Reading substitutions in a nanobody against a DUF1841 family protein

The target, a DUF1841 family protein from Pelagicoccus enzymogenes: MEENPRAKAAILEAVREQISSPESPYVGEHYKRLLDSGHDEQEVLELLGSVLAAEMWEISVQGRAFNEAQYIDRLAQLPDTSWMDEA

The starting nanobody: QVQLQESGGGLVQAGGSLRLSCAASGHTFSIEMVGWFRQAPGKEREFVGAITLIPRVKSYADSVKDRFTISRDNAKNTVYLEMNNLKPEDTAVYYCAASGRVGLDSDDPRLYAYWGQGTQVTVSS

Backbone model:
Amino acid sequence: MEENPRAKAAILEAVREQISSPESPYVGEHYKRLLDSGHDEQEVLELLGSVLAAEMWEISVQGRAFNEAQYIDRLAQLPDTSWMDEA
Amino acid sequence: QVQLQESGGGLVQAGGSLRLSCAASGHTFSIEMVGWFRQAPGKEREFVGAITLIPRVKSYADSVKDRFTISRDNAKNTVYLEMNNLKPEDTAVYYCAASGRVGLDSDDPRLYAYWGQGTQVTVSS
């Protein structure tokens, strides 16, 4: 996944919105869980952001809709990101 | 088909604010992303910012970040560009554009199939 400073900033800001949004309470729950496990806030935001970035990439290249169930499952696996290596 | 209509442009003093609207009609449920572009006289069209709908991701050109905000109303048929702390260099015709798909390069105008006719924003010193 290519790092673009504008794209990275957009993803991280979207994560901040998700954390506080009643439409995505599971994001706020994992934000708290990861903080409580000892990660600093920037690490947590980047971990959450990696899941959103992967979802946006898949939506774009596969032409599919947002898959909320998969999104929730991947968030629950954090800080493990080994699912990113699957082909 | 989708039709887009911008409104809210006008003349404003430097430091002022304007809110542009992009109203969509037609097969609007097919819209997945809306972008704002602008073109000043004698310049090429420039990306301003974009919003995807689900999930919601907003991106902005560096020149407008922290001054401009894109939002969408609950009906999903109207996207706004709120422009604050306007500068003379923001003077341009502003266009909204829509895509039926999410693209990784939201600043690429080729991603957008539908375009409005534009609204003039003039910022005086």

The site is mostly helical, including target R6, A10, A14, E17, L52, M56, I59 and S60, with N4, E23 and F66 in loops. The binder meets it mainly through CDR2 and CDR3. Numbering runs sequentially along each chain, without an antibody scheme. All structures and outcomes here come from computer prediction, not measurement. Each mutant is made from the running best and compared with it.

Q: Binder K58, in CDR2, forms a salt bridge with target E17. What follows from K to P at position 58?

A: The mutant is predicted to bind far worse, and no reliable complex emerges. Proline removes the charge and restricts the backbone, and either could be responsible.

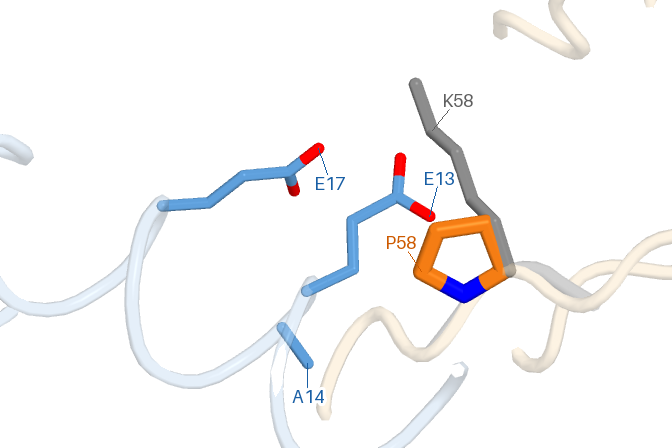
K to P at position 58 near target E13, A14 and E17, with the old side chain gray, the new one orange and target residues blue. Only one of the repeated predictions is pictured each time, with dashes for its possible hydrogen bonds; the discussion ignores those that don't recur across predictions.

Q: Binder D107, in CDR3, makes a salt bridge with target R6. How does D to Q at position 107 fare?

A: It comes out far behind in the prediction. Glutamine still hydrogen-bonds to R6, but binder S59 loses its contact with that arginine. A neutral partner seems a poor replacement for a negative charge.

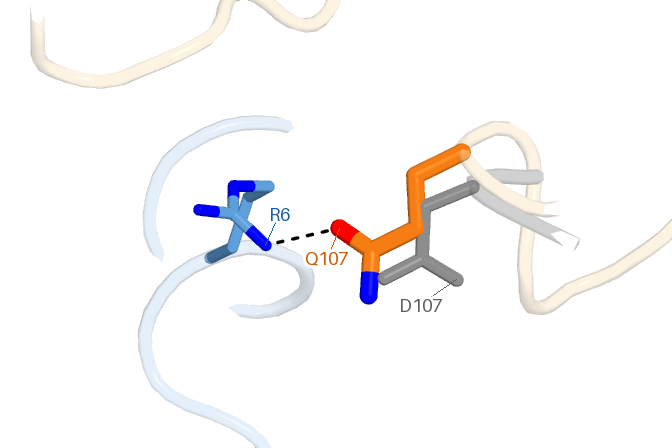
D to Q at position 107, with target R6.

Q: Binder S59, in CDR2, rests against target R6. What about S to A at position 59?

A: This is a poorer predicted binder. Alanine still touches R6, while binder D105 gains a hydrogen bond to target N4 and binder L104 leaves target S60. The serine hydroxyl may suit the polar surroundings of the arginine better.

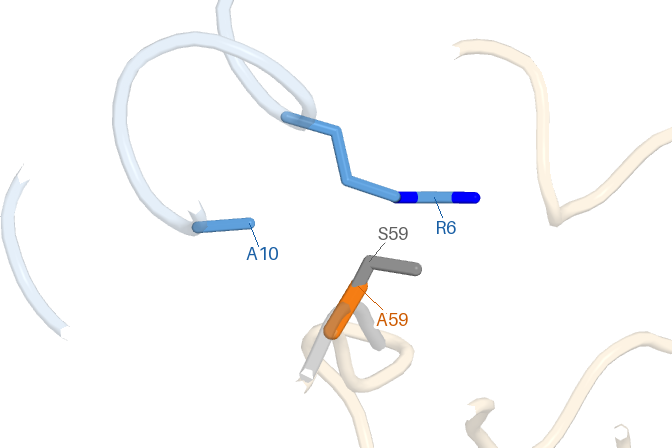
S to A at position 59, with target R6 and A10.

Q: Binder E32, in CDR1, has no consistent contact with the target. What does E to K at position 32 do?

A: It is expected to enhance affinity, and K32 joins the running best. Lysine makes no consistent contact either, so the contacts do not explain the gain. The target is acidic overall, and the charge reversal may help from a distance.

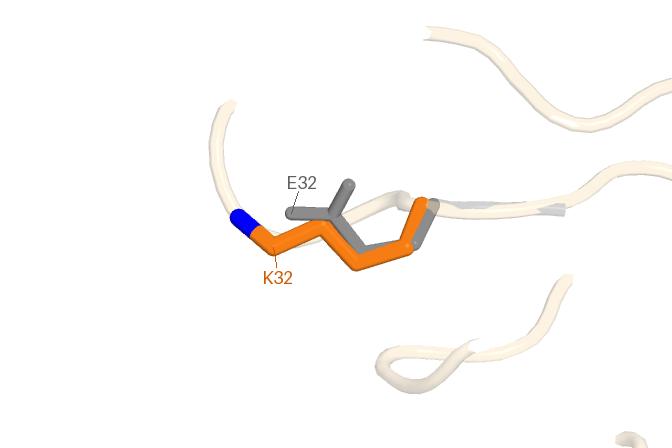
E to K at position 32, with no target residue near enough to draw.

Q: Binder R56, in CDR2, forms a salt bridge with target E17. How does R to N at position 56 compare?

A: The mutant is predicted to bind worse. Asparagine only grazes target A14, and being short and neutral, it cannot replace the ion pair.

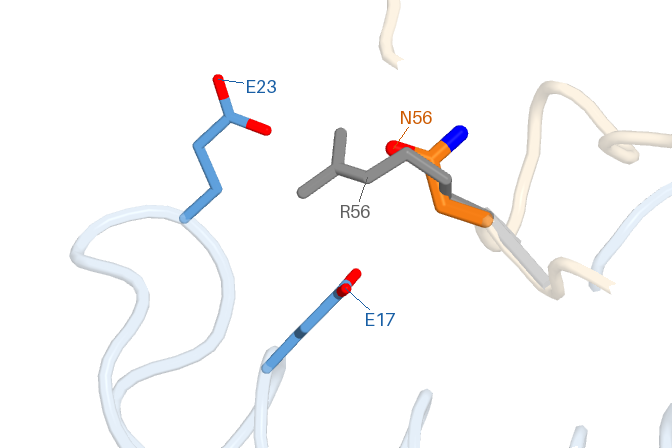
R to N at position 56, with target E17 and E23.

Q: Starting again from that arginine and its bridge to target E17, what happens with R to I at position 56?

A: It comes out behind in the prediction. Isoleucine merely brushes target A14 and E17. Since polar and hydrophobic replacements both lose ground, the long, positively charged side chain is probably what counts.

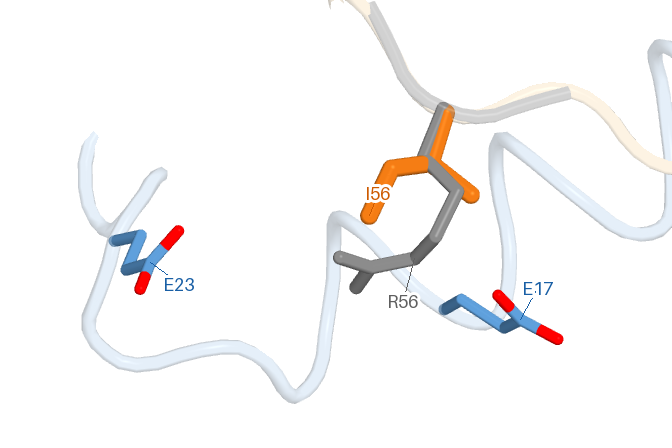
R to I at position 56, with target E17 and E23.

Q: Binder V57, in CDR2, nestles against target A10, A14 and M56. What is the effect of V to S at position 57?

A: Predicted affinity falls sharply, and the binder has no dependable placement. Serine is smaller and polar, so it likely leaves this hydrophobic patch poorly covered.

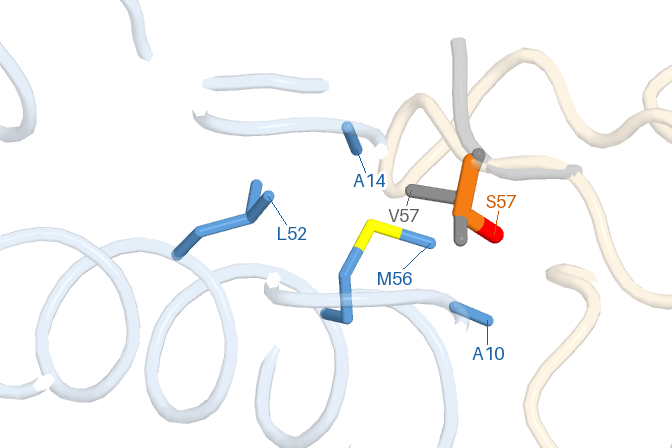
V to S at position 57, overlaid on the earlier design's pose, with target A10, A14, L52 and M56.

Q: Binder L104, in CDR3, lies against target W57 and S60. How does L to S at position 104 turn out?

A: The mutant is a much poorer predicted binder, with no trustworthy pose. Leucine probably anchors CDR3 by burying nonpolar surface, which serine cannot supply.

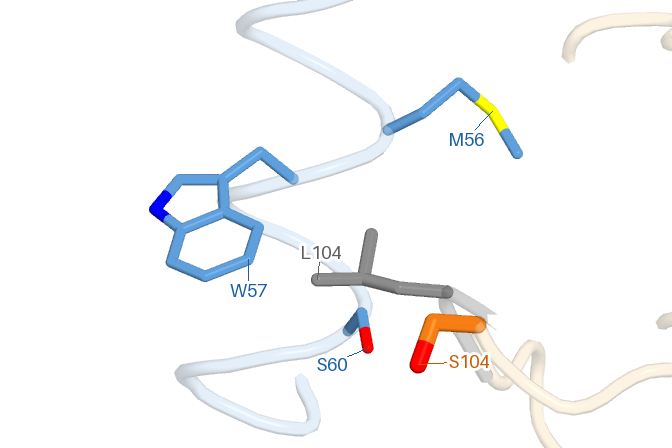
L to S at position 104, with target M56, W57 and S60.

Q: Binder T52, in CDR2, sits against target M56. What comes of T to K at position 52?

A: It is expected to reduce affinity greatly, and the complex becomes uncertain. A long, charged side chain may find neither room nor a partner beside the methionine.

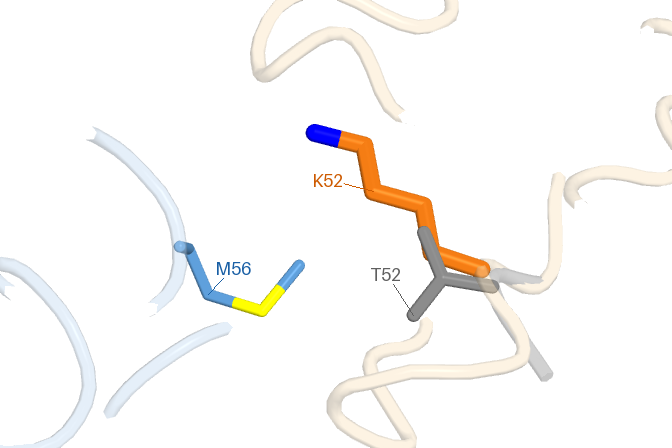
T to K at position 52, overlaid on the earlier design's pose, with target M56.

Q: At the same contact with target M56, what about T to E at position 52?

A: This mutant is predicted to bind far worse, again without a settled pose. Both signs of charge fare badly, suggesting a problem with size or with burying any charge.

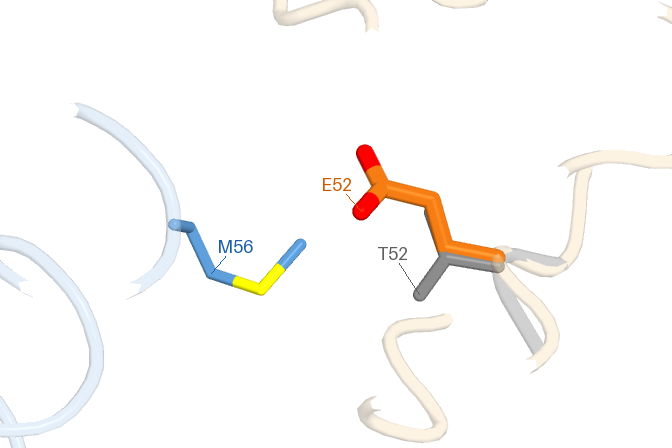
T to E at position 52, overlaid on the earlier design's pose, with target M56.

Q: With threonine still facing target M56, how does T to Y at position 52 do?

A: It falls far behind in the prediction and yields no reliable arrangement. Tyrosine is uncharged, so charge cannot explain all these losses. Every replacement tried is larger than threonine, which points to limited space.

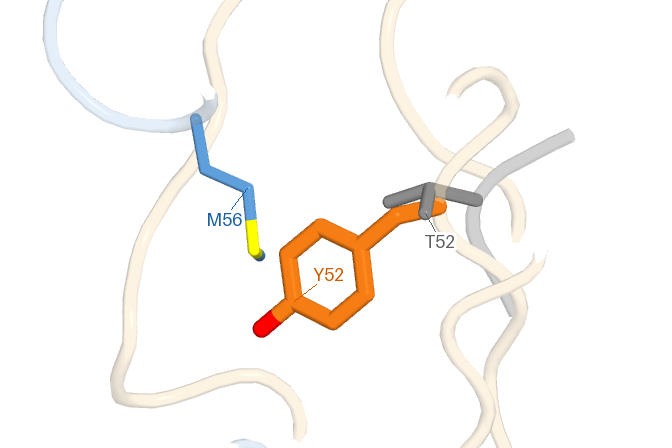
T to Y at position 52, with target M56.

Q: Binder L53, in CDR2, makes no lasting contact with the target. What follows from L to F at position 53?

A: The mutant is a better predicted binder, and F53 is carried forward alongside K32. Phenylalanine also stays off the target, but binder L104 trades target S60 for M56, and binder K58 loses its salt bridge to target E17. The ring may act indirectly by adjusting how the loops sit. A gain without that bridge also suggests that the earlier proline at binder position 58 cost more than an ion pair.

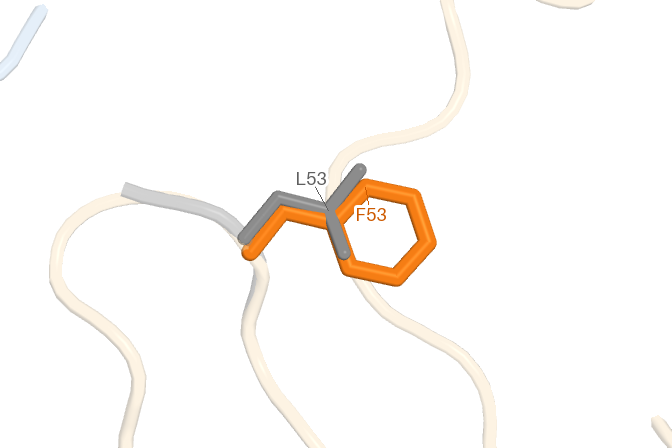
L to F at position 53, with no target residue near enough to draw.

Q: Binder V102, in CDR3, touches target I59 and hydrogen-bonds through its backbone to target S60. What does V to P at position 102 do?

A: Predicted binding is about the same, so valine stays. Proline keeps both interactions, apparently offering a similar compact, nonpolar surface.

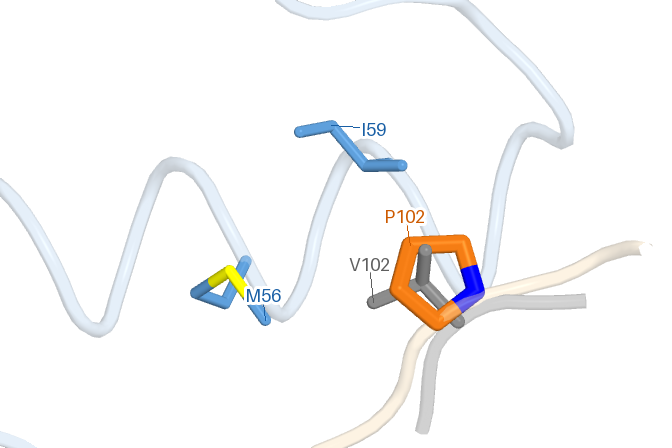
V to P at position 102, with target M56 and I59.

Q: Binder G103, in CDR3, only skims target S60. How does G to S at position 103 fare?

A: It comes out ahead in the prediction, and S103 enters the running best. Serine itself makes only slight contact with S60, but binder L104 now reaches target A7, and binder K58 regains its bridge to target E17. Replacing a flexible glycine may steady the loop and help position the neighboring leucine.

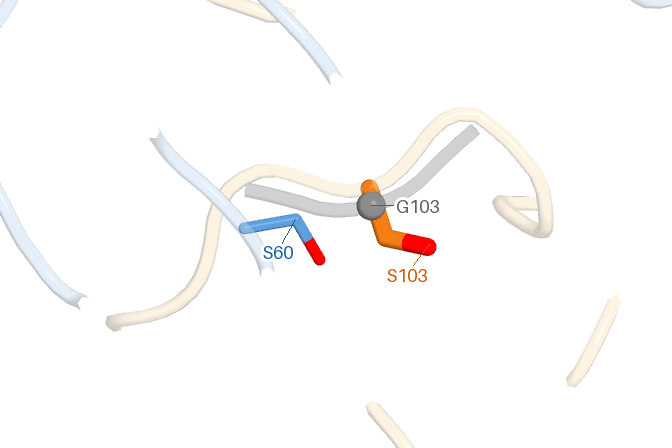
G to S at position 103, with target S60.

Q: Binder P55, in CDR2, fits among target L52, M56, I59 and F66. What is the result of P to V at position 55?

A: A large drop in affinity is expected, and no credible pose is found. Valine is hydrophobic and similar in size, so proline's ring shape or its hold on the backbone probably matters.

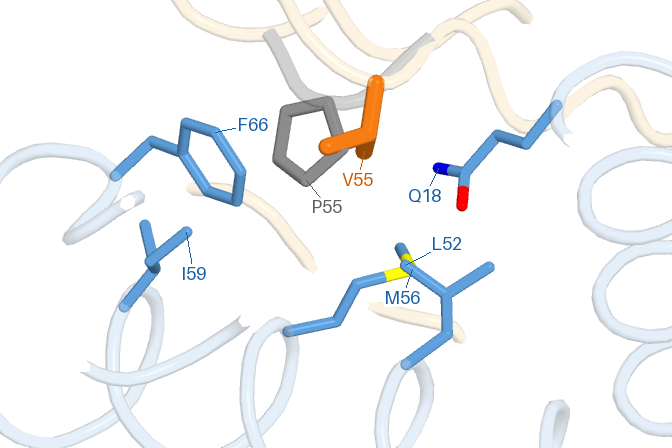
P to V at position 55, with target Q18, L52, M56, I59 and F66.

Q: Binder I54, in CDR2, leans on target F66. What happens with I to T at position 54?

A: The mutant comes out level in the prediction, and isoleucine is retained. Threonine still meets F66, suggesting that a smaller, partly polar branched side chain is enough here.

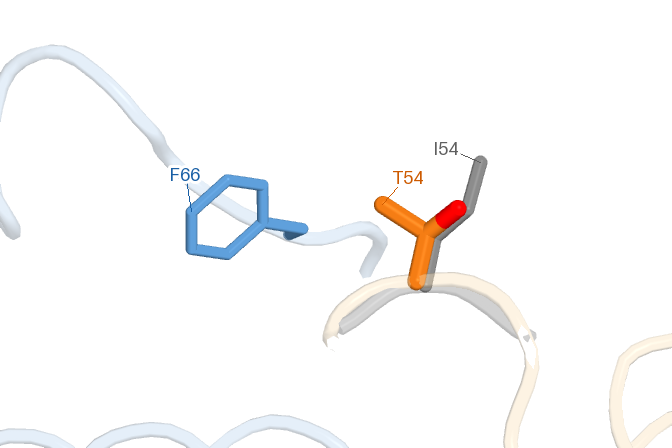
I to T at position 54, with target F66.

Q: Back at the proline among target L52, M56, I59 and F66, how does P to W at position 55 compare?

A: It is predicted to bind much worse, and its placement is unresolved. Tryptophan may overfill the pocket and, like valine, it gives up proline's backbone constraint.

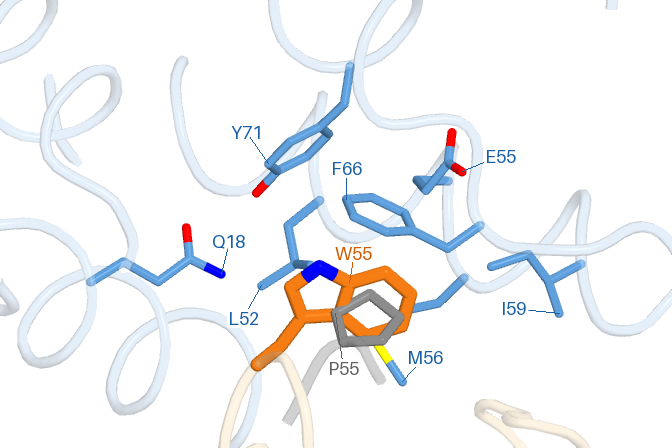
P to W at position 55, with target residues including L52, M56, I59 and F66.

Q: Binder D105, in CDR3, lightly brushes target N4. What about D to S at position 105?

A: Expected affinity is essentially unchanged, and aspartate stays. Serine has no consistent target contact, so the original touch probably contributes little.

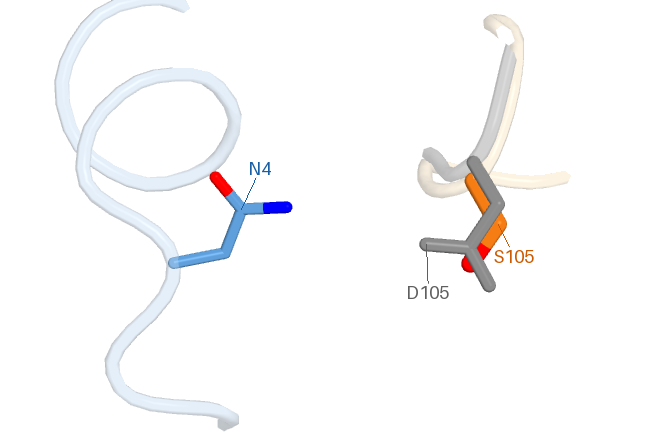
D to S at position 105, with target N4.

The overall best carries E to K at position 32, L to F at position 53 and G to S at position 103. It is predicted to bind far better than the start, with a confidently modelled interface, although none of the new side chains makes a substantial target contact.

Its sequence is: QVQLQESGGGLVQAGGSLRLSCAASGHTFSIKMVGWFRQAPGKEREFVGAITFIPRVKSYADSVKDRFTISRDNAKNTVYLEMNNLKPEDTAVYYCAASGRVSLDSDDPRLYAYWGQGTQVTVSS

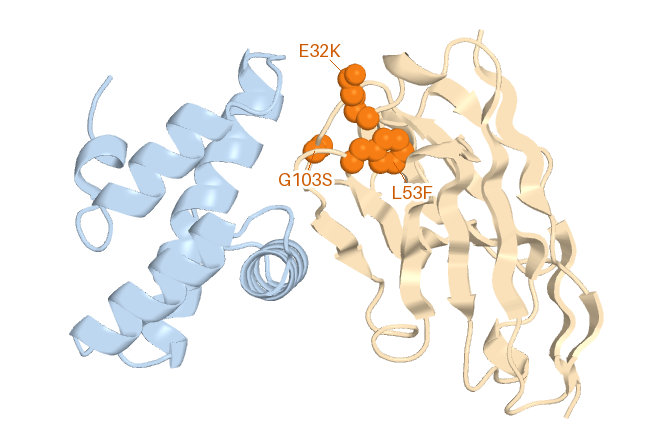
The final complex, with the target pale blue, the binder pale orange and side chains that differ from the start as orange spheres.

For this target, the predictions favor closely fitted cover of the hydrophobic surface around target M56. That means a small side chain such as threonine at binder position 52, proline at 55, and nonpolar residues at 57 and 104. In the final model, binder L104 lies against target A7, I11 and M56. Binder positions 54 and 102, facing target F66 and I59, tolerate the compact alternatives tried.

Around that core, the predictions favor complementary charges: binder D107 against target R6, with binder S59 and F47 alongside, and binder R56 against target E17 and E23, supported by binder K58 at E17. They disfavor neutralizing binder positions 56 or 107, placing larger residues at 52, replacing the proline at 55, introducing one at 58, or shrinking 57 or 104 to serine. With those contacts preserved, the predicted gains come from binder K32, F53 and S103, which probably help through overall charge and loop shape.